# Substitutions in a nanobody against an HTH family transcriptional regulator

The site on this HTH family transcriptional regulator protein posed a mixed chemical problem. Its strands displayed nonpolar side chains beside acidic loop residues, so a binder had to cover a greasy surface without leaving nearby charges unpaired.

Target sequence: MSAKKSFRPKILQTIRQANDNGDAAAAFYEDRRKWAEYLVAMPGLSDRAFRVGYWLSRRMNGDDKCCWYSVPGIAERMGKSERSIRYGIAELRERNVLIVIEEKGKQNCYFLHAPFM

Starting nanobody sequence: QVQLVESVGGLVQPGDSLRLSCAASGPTFSIVGTAWFRQVPGKEREFVSHIISVGYIKYADSVEGRFTISRDSAKRTVYLQMNTLAPEDTAAYYCAASLHYDNRYYLPGKWDSWGQGTLVTVSS

Predicted complex (target, then binder):
Amino acid sequence: MSAKKSFRPKILQTIRQANDNGDAAAAFYEDRRKWAEYLVAMPGLSDRAFRVGYWLSRRMNGDDKCCWYSVPGIAERMGKSERSIRYGIAELRERNVLIVIEEKGKQNCYFLHAPFM
Amino acid sequence: QVQLVESVGGLVQPGDSLRLSCAASGPTFSIVGTAWFRQVPGKEREFVSHIISVGYIKYADSVEGRFTISRDSAKRTVYLQMNTLAPEDTAAYYCAASLHYDNRYYLPGKWDSWGQGTLVTVSS
């Protein structure tokens, strides 16, 4: 096994089979845009949470509608501490705008969430 | 407030099947996940299964392979198909919903709304 691998999470196979990715792709990009505007207008959302959320949202595509990254990987790419990333993610989860699927020994999968989605 | 109503349970024989439904009403667009728990008198509620909005499903080890959770988004209803029922499946079954997903989904306290419960009895 190579020293580093980025595998597409297995749960995406089940989710993708349940969804019609072809018809939904354009709707996802519009929903992603609306999601960012929703966060901009959200009272009390920290700048840290917004930056983390926006960063994650831009790594999502219309086929998967999610992204997968470890917290260390996010921290490295954003030039922030892991603690800062965890706090930003926690705030987004508390505000119910980010769904995080955590499985032991695997990278987290991040999905957008909002009332209009 | 989100309201959850379970279907009527029943008395069945070992090996039988039964399907429970959980209908949600109110501001259901904010529901991230729906779960089934069960409780035997004198014991704490036990996680059975959940399905979340993105289609992610989990089962308790004791029911995996026998129970199937599914949903009908148009009807705002979640189902639990229970096959190969055994006396140890006898319990009150509760539907629960949450506005958040947490990796500690097996804890009842992580779920915001609850149905009244419905009794399933599998005769011995």

All structures and outcomes here are model predictions, and experiments might show different binding effects. Numbering is sequential along each chain, rather than by an antibody scheme. Each step was compared with the parent sequence, the best design up to that point.

## Step 1: Lys58 to Ala and Leu99 to Glu

This pair of substitutions ranked far lower and gave no reliable pose. Lys58 in CDR2 had grazed target Glu103, and the backbone of Leu99 in CDR3 had hydrogen-bonded to target Asn96. Making the binder more negative may have suited this acidic site poorly.

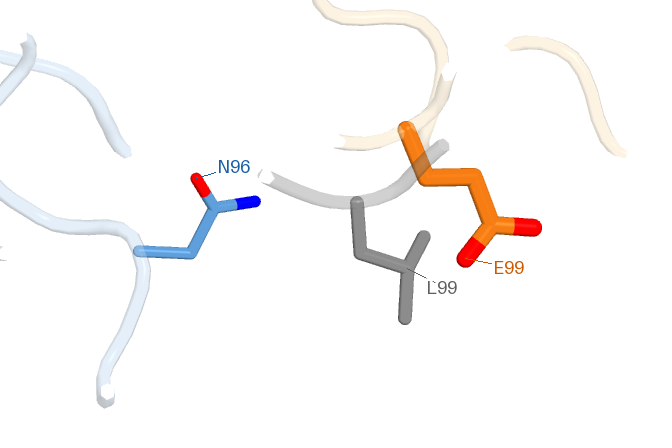
Leu99 to Glu near target Asn96, with the old side chain gray, the new one orange and target residues blue. Here and below, any dashes link polar atoms that lie close in one sampled model; the text counts only contacts that most of the models share.

## Step 2: Val54 to Tyr and His100 to Arg

The variant ranked higher and became the parent sequence. In CDR2, Val54 had packed against target Phe111, whereas Tyr54 reached target Phe28, Lys65 and Met117 and hydrogen-bonded to Asp31. In CDR3, Arg100 kept the histidine's contacts with target Asn96 and the Glu94 backbone, adding a hydrogen bond to the Arg93 backbone.

The pose shifted, bringing binder Ser53 and Tyr56 against target Phe111 and binder Lys58 into a salt bridge with target Glu103. Greater reach plausibly helped, although the credit could not be divided between the substitutions.

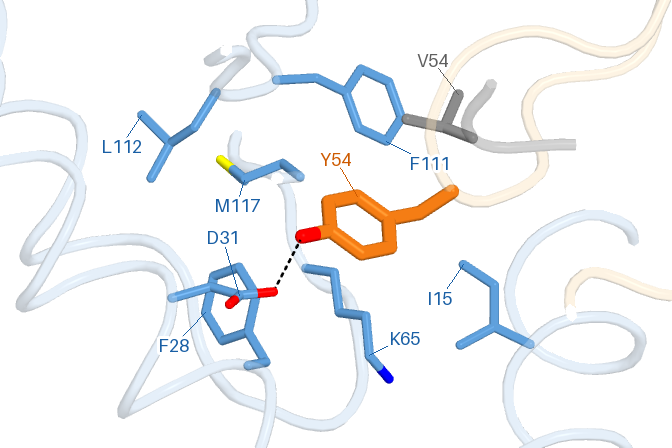
Val54 to Tyr among target Phe28, Asp31, Lys65, Phe111 and Met117.

## Step 3: Asn103 to Leu

Leucine was far inferior by the score. Asn103 in CDR3 had hydrogen-bonded to both the backbone and side chain of target Glu102. Leucine, lacking an amide, only packed against target Ile101 and Glu102. The binder also moved, losing polar contacts at Tyr56, Lys58 and Leu99.

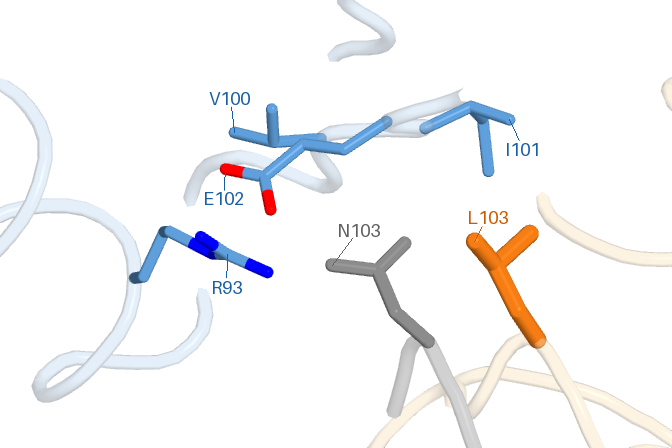
Asn103 to Leu beside target Ile101 and Glu102.

## Step 4: Tyr56 to Arg

This CDR2 substitution ranked far lower, with no dependable pose. Tyr56 had rested on target Ile101 and Phe111 while hydrogen-bonding to Glu103. Arginine can pair with glutamate, but probably could not replace the ring on that nonpolar surface.

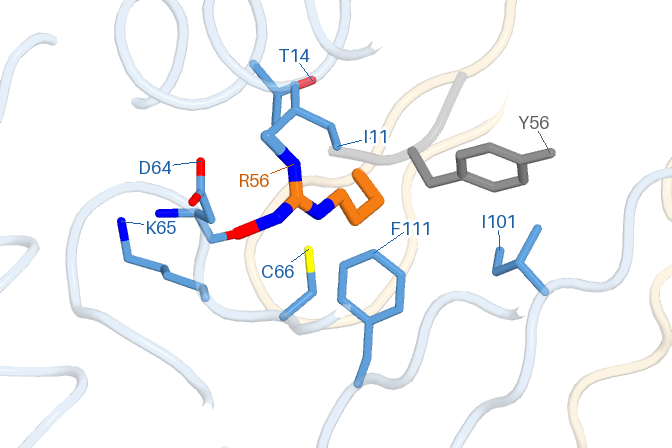
Tyr56 to Arg near target Ile101 and Phe111.

## Step 5: Tyr54 to Phe and Tyr56 to Phe

The double variant ranked far below the parent sequence and could not be placed confidently. Both rings remained, but the hydroxyls that had bonded to target Asp31 and Glu103, respectively, were gone. At least one of them apparently mattered.

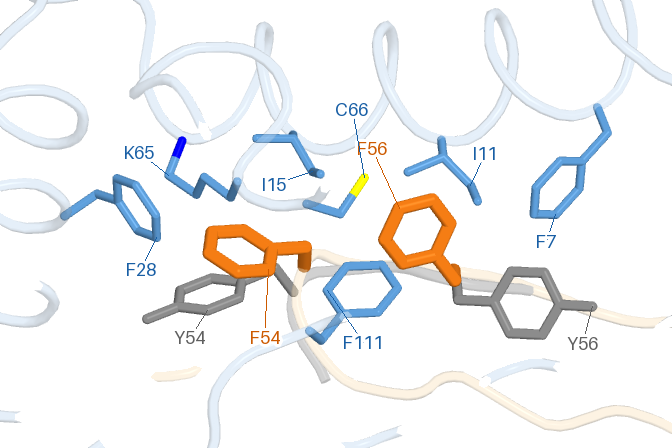
Tyr54 to Phe and Tyr56 to Phe, laid onto the earlier pose, near target Phe28, Lys65 and Phe111.

## Step 6: Val32 to His and Tyr54 to Leu

By the score this combination was far inferior, and its pose was unresolved. Histidine added bulk in CDR1, where Val32 had met target Ile99 and His113. Leucine removed the ring lying against target Phe28, Lys65 and Met117, along with the hydroxyl. Either change could have been responsible.

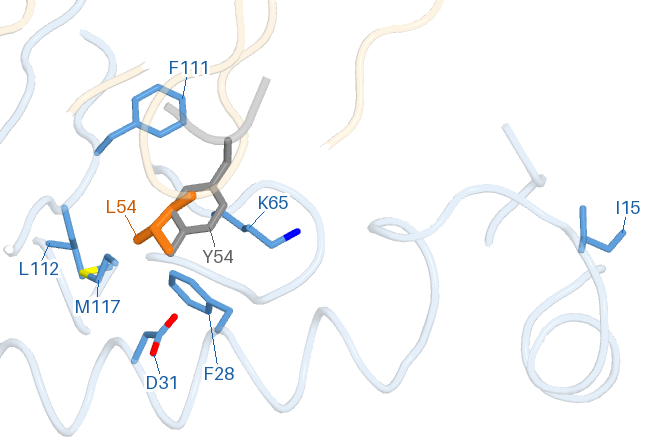
Tyr54 to Leu near target Phe28, Asp31, Lys65 and Met117.

## Step 7: Ser30 to Lys and Asn103 to Asp

Together these ranked far lower. In CDR1, Ser30 had brushed target His113 and Pro115, and lysine brushed only His113. Asp103 held no stable contact, plausibly because a carboxylate cannot donate the amide's hydrogen bonds and would repel target Glu102. In the altered pose, binder Arg100 lost its bond to the target Arg93 backbone.

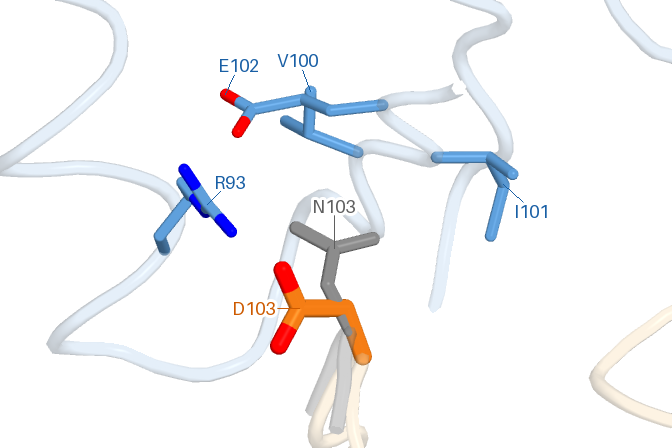
Asn103 to Asp beside target Val100 and Glu102.

## Step 8: Tyr56 to Trp and Leu99 to Ile

The design ranked far lower and lacked a credible pose. Tryptophan replaced the phenol that had bonded to target Glu103, while isoleucine put a branch beside the backbone that had bonded to target Asn96. Their effects were not separated.

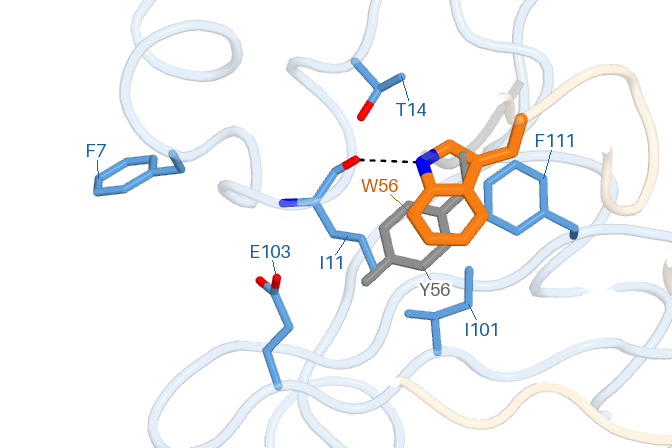
Tyr56 to Trp near target Ile101, Glu103 and Phe111.

## Step 9: Tyr56 to His

Histidine proved far inferior by the score. It still packed against target Ile101 and Phe111 but made no hydrogen bond to Glu103, perhaps being too short. The pose moved, and binder Arg100 left target Asn96. A ring alone seemed insufficient here.

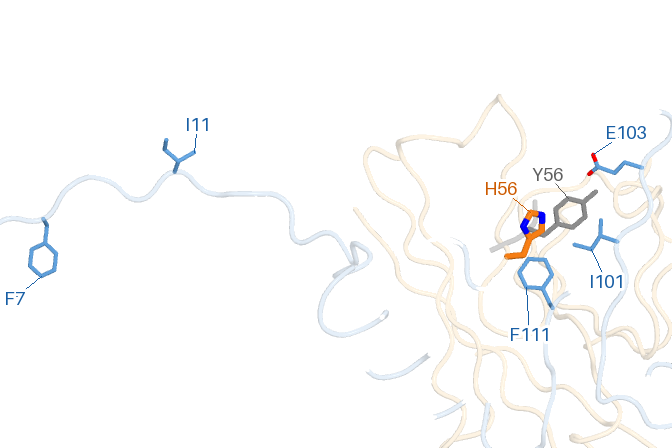
Tyr56 to His with target Ile101, Glu103 and Phe111.

## Step 10: Tyr101 to Met

This CDR3 variant ranked far lower, and no trustworthy pose emerged. Tyr101 had covered target Ile99 and Ile101. Methionine is hydrophobic but flexible, and presumably could not supply the same broad, rigid face.

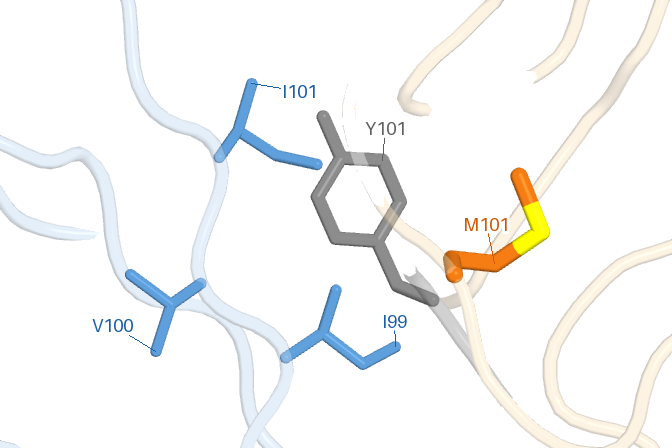
Tyr101 to Met beside target Ile99, Val100 and Ile101.

## Step 11: Val32 to Ala

Alanine was superior by the score and was carried forward. Valine had packed against target Ile99 and His113, which alanine touched only lightly, while binder Ile57 gained contact with target Thr14. The smaller side chain may have eased crowding, though the contacts did not clearly explain the gain.

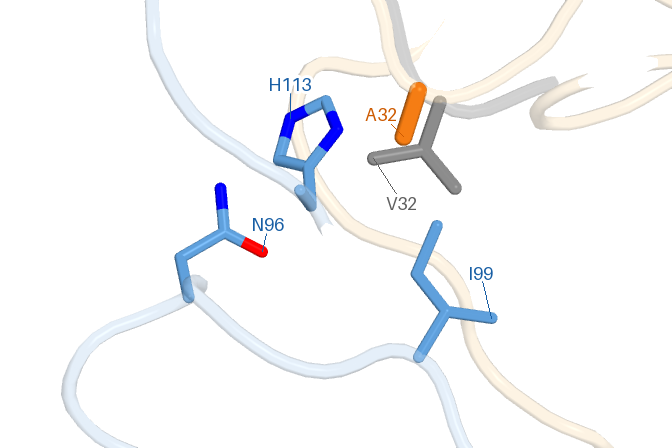
Val32 to Ala near target Ile99 and His113.

## Step 12: Ser30 to Ile and Gly55 to Arg

The pair ranked far lower. Ile30 gave up the serine's backbone hydrogen bond to target His113 and its packing on Pro115. In CDR2, Gly55 had skimmed target Ile11 and Ile15, whereas arginine lay against target Asp64 and Phe111.

Binder Tyr56 traded packing on target Ile11 for Glu103, binder Ile57 left target Thr14, and binder Glu64 lost a salt bridge to target Lys10. The added bulk may have disturbed neighboring contacts.

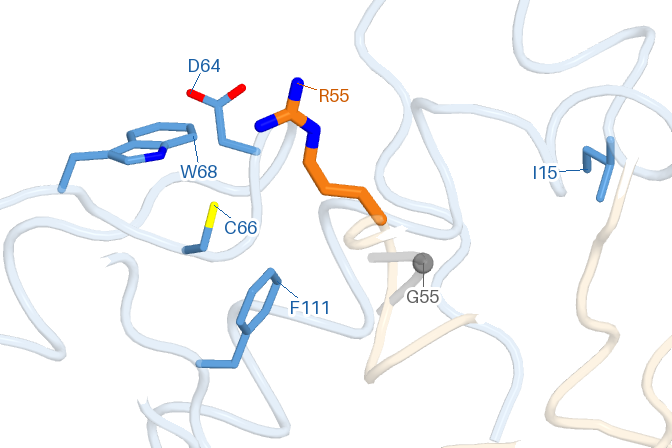
Gly55 to Arg near target Ile15, Asp64 and Phe111.

## Step 13: Asn103 to His

This substitution ranked lower. Although polar, histidine kept none of the asparagine's contacts with target Glu102, suggesting that the amide's geometry mattered. A new hydrogen bond from binder Ser30 to target His113 did not compensate.

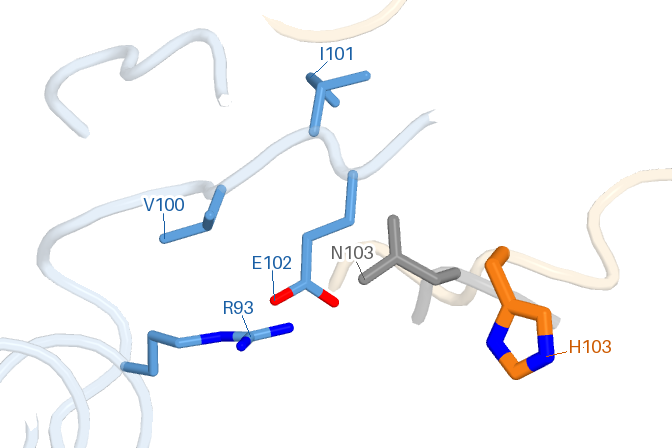
Asn103 to His beside target Val100 and Glu102.

## Step 14: Tyr101 to Gly

Glycine ranked far lower, leaving the pose uncertain. It removed the ring covering target Ile99 and Ile101 and may also have loosened CDR3. As with methionine, the result pointed to a need for broad, rigid packing.

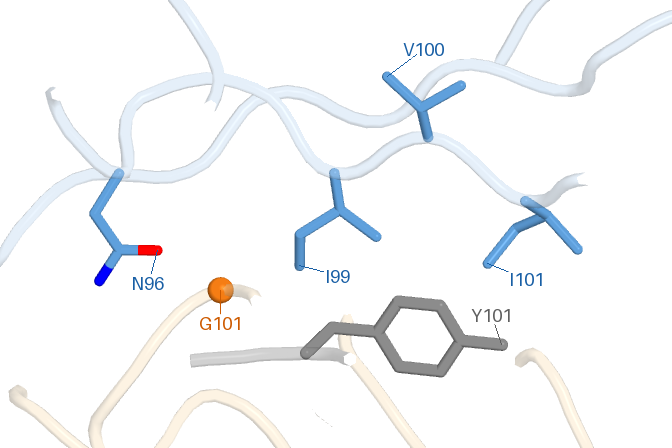
Tyr101 to Gly, laid onto the earlier pose, near target Ile99 and Ile101.

## Step 15: Lys58 to Arg

Arginine ranked higher and joined the parent sequence. It preserved the salt bridge to target Glu103 and also packed against that residue, probably helped by its flat guanidinium group. As the pose adjusted, binder Tyr101 gained target Val100 and binder Ile57 left target Thr14.

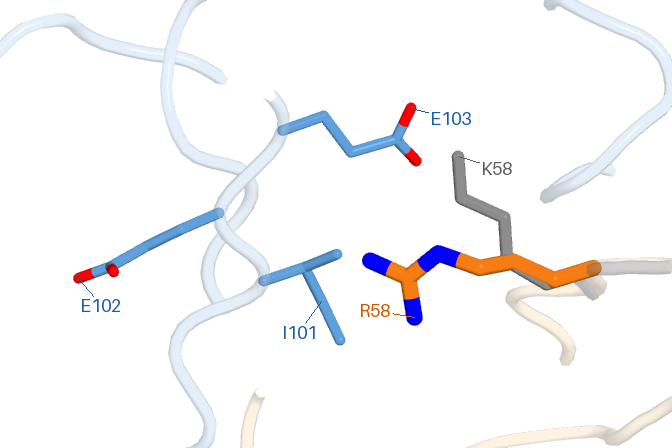
Lys58 to Arg beside target Glu103, with the old binder laid onto the new pose.

## Step 16: Tyr54 to Trp

Tryptophan was inferior by the score. Tyr54 now packed against target Phe28, Lys65, Phe111 and Met117, with no steady bond to Asp31. The larger ring met the same residues, so the contacts left the decline unexplained.

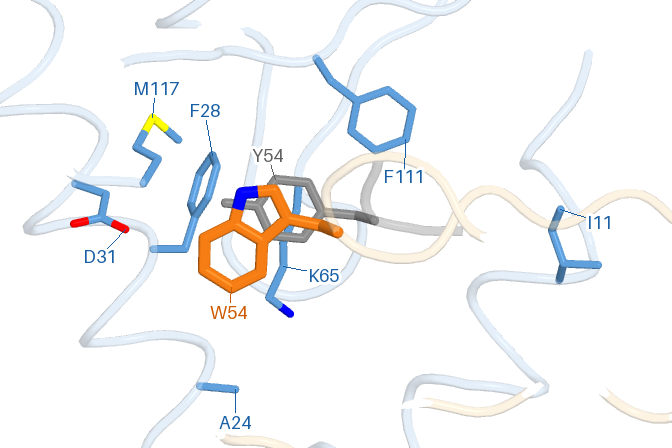
Tyr54 to Trp among target Phe28, Lys65, Phe111 and Met117.

## Step 17: Asn103 to Trp

The variant ranked far lower. Asparagine had by now bonded to the target Val100 backbone as well as Glu102, but tryptophan, probably too bulky, merely grazed Glu102. The binder shifted, gaining contacts with target Leu112 and Asp31 but losing Tyr54 packing on target Phe111, Arg58 packing on target Glu103 and the Leu99 backbone bond to target His113.

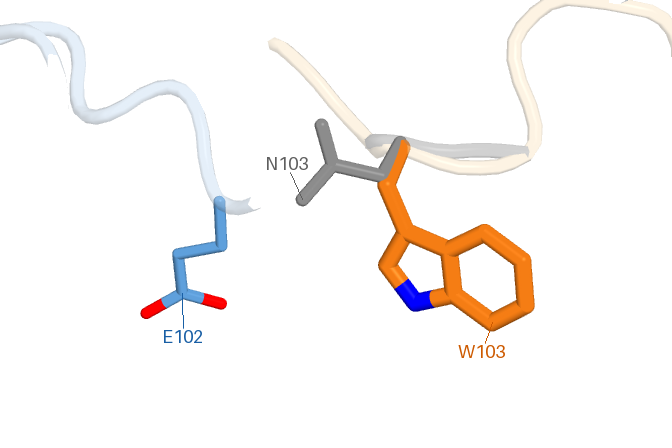
Asn103 to Trp beside target Glu102, with the old binder laid onto the new pose.

## Step 18: Tyr54 to Val and Ile57 to Ala

These substitutions were far inferior by the score. Valine retained only target Phe111 from the tyrosine's partners, and neither residue at CDR2 position 57 made lasting contact. In the changed pose, binder Ala32 and Ile52 gained packing, but Ser53 left target Phe111, and Tyr56 lost its hydrogen bond and Arg58 its packing with target Glu103. The missing ring was the likelier cause, though it was not tested alone.

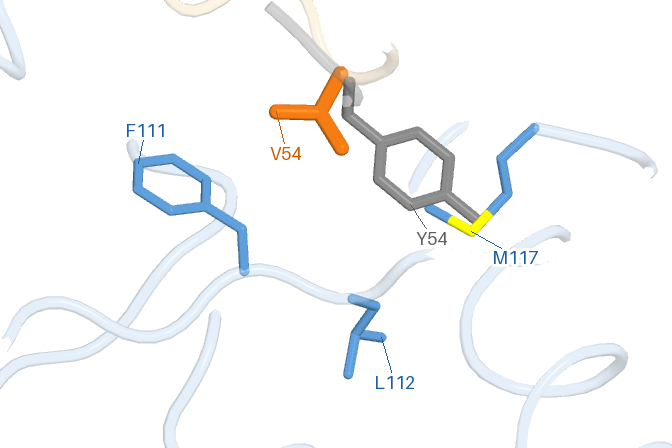
Tyr54 to Val near target Phe111 and Met117, with the old binder laid onto the new pose.

## What the predictions favored

The best design, from step 15, carried Val32 to Ala, Val54 to Tyr, Lys58 to Arg and His100 to Arg. It ranked far higher than the start and had a confidently predicted interface.

Final sequence: QVQLVESVGGLVQPGDSLRLSCAASGPTFSIAGTAWFRQVPGKEREFVSHIISYGYIRYADSVEGRFTISRDSAKRTVYLQMNTLAPEDTAAYYCAASLRYDNRYYLPGKWDSWGQGTLVTVSS

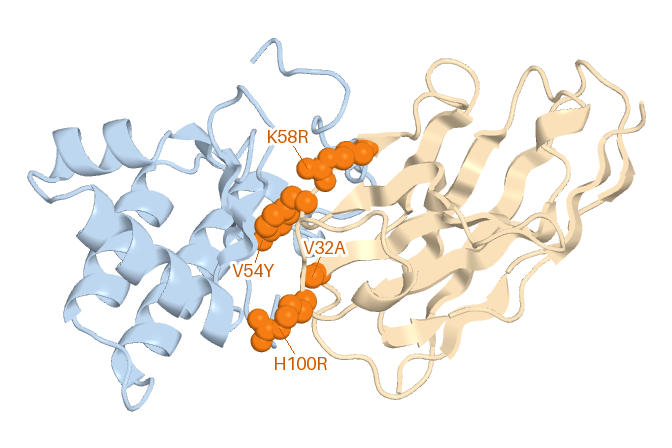
The final complex, with the target pale blue, the binder pale orange and side chains that differ from the start as orange spheres.

The predictions favored tyrosines over the target's nonpolar patches: binder Tyr54 against Phe28, Phe111 and Met117, Tyr56 against Ile101, Cys109 and Phe111, and Tyr101 across Ile99 to Ile101. They also favored well-placed hydrogen-bond donors, with binder Tyr56 and Arg58 at target Glu103, the compact Asn103 amide at target Val100 and Glu102, and Arg100 at the target Arg93 and Glu94 backbone. The backbone of binder Leu99 bonded to target Asn96 and His113, and a small side chain was preferred at binder position 32.

The predictions argued against replacing those tyrosines, even with other rings, and against nonpolar or bulky substitutes for Asn103. On weaker evidence from paired substitutions, they also disfavored added negative charge in CDR3 and larger side chains at binder positions 30 and 55.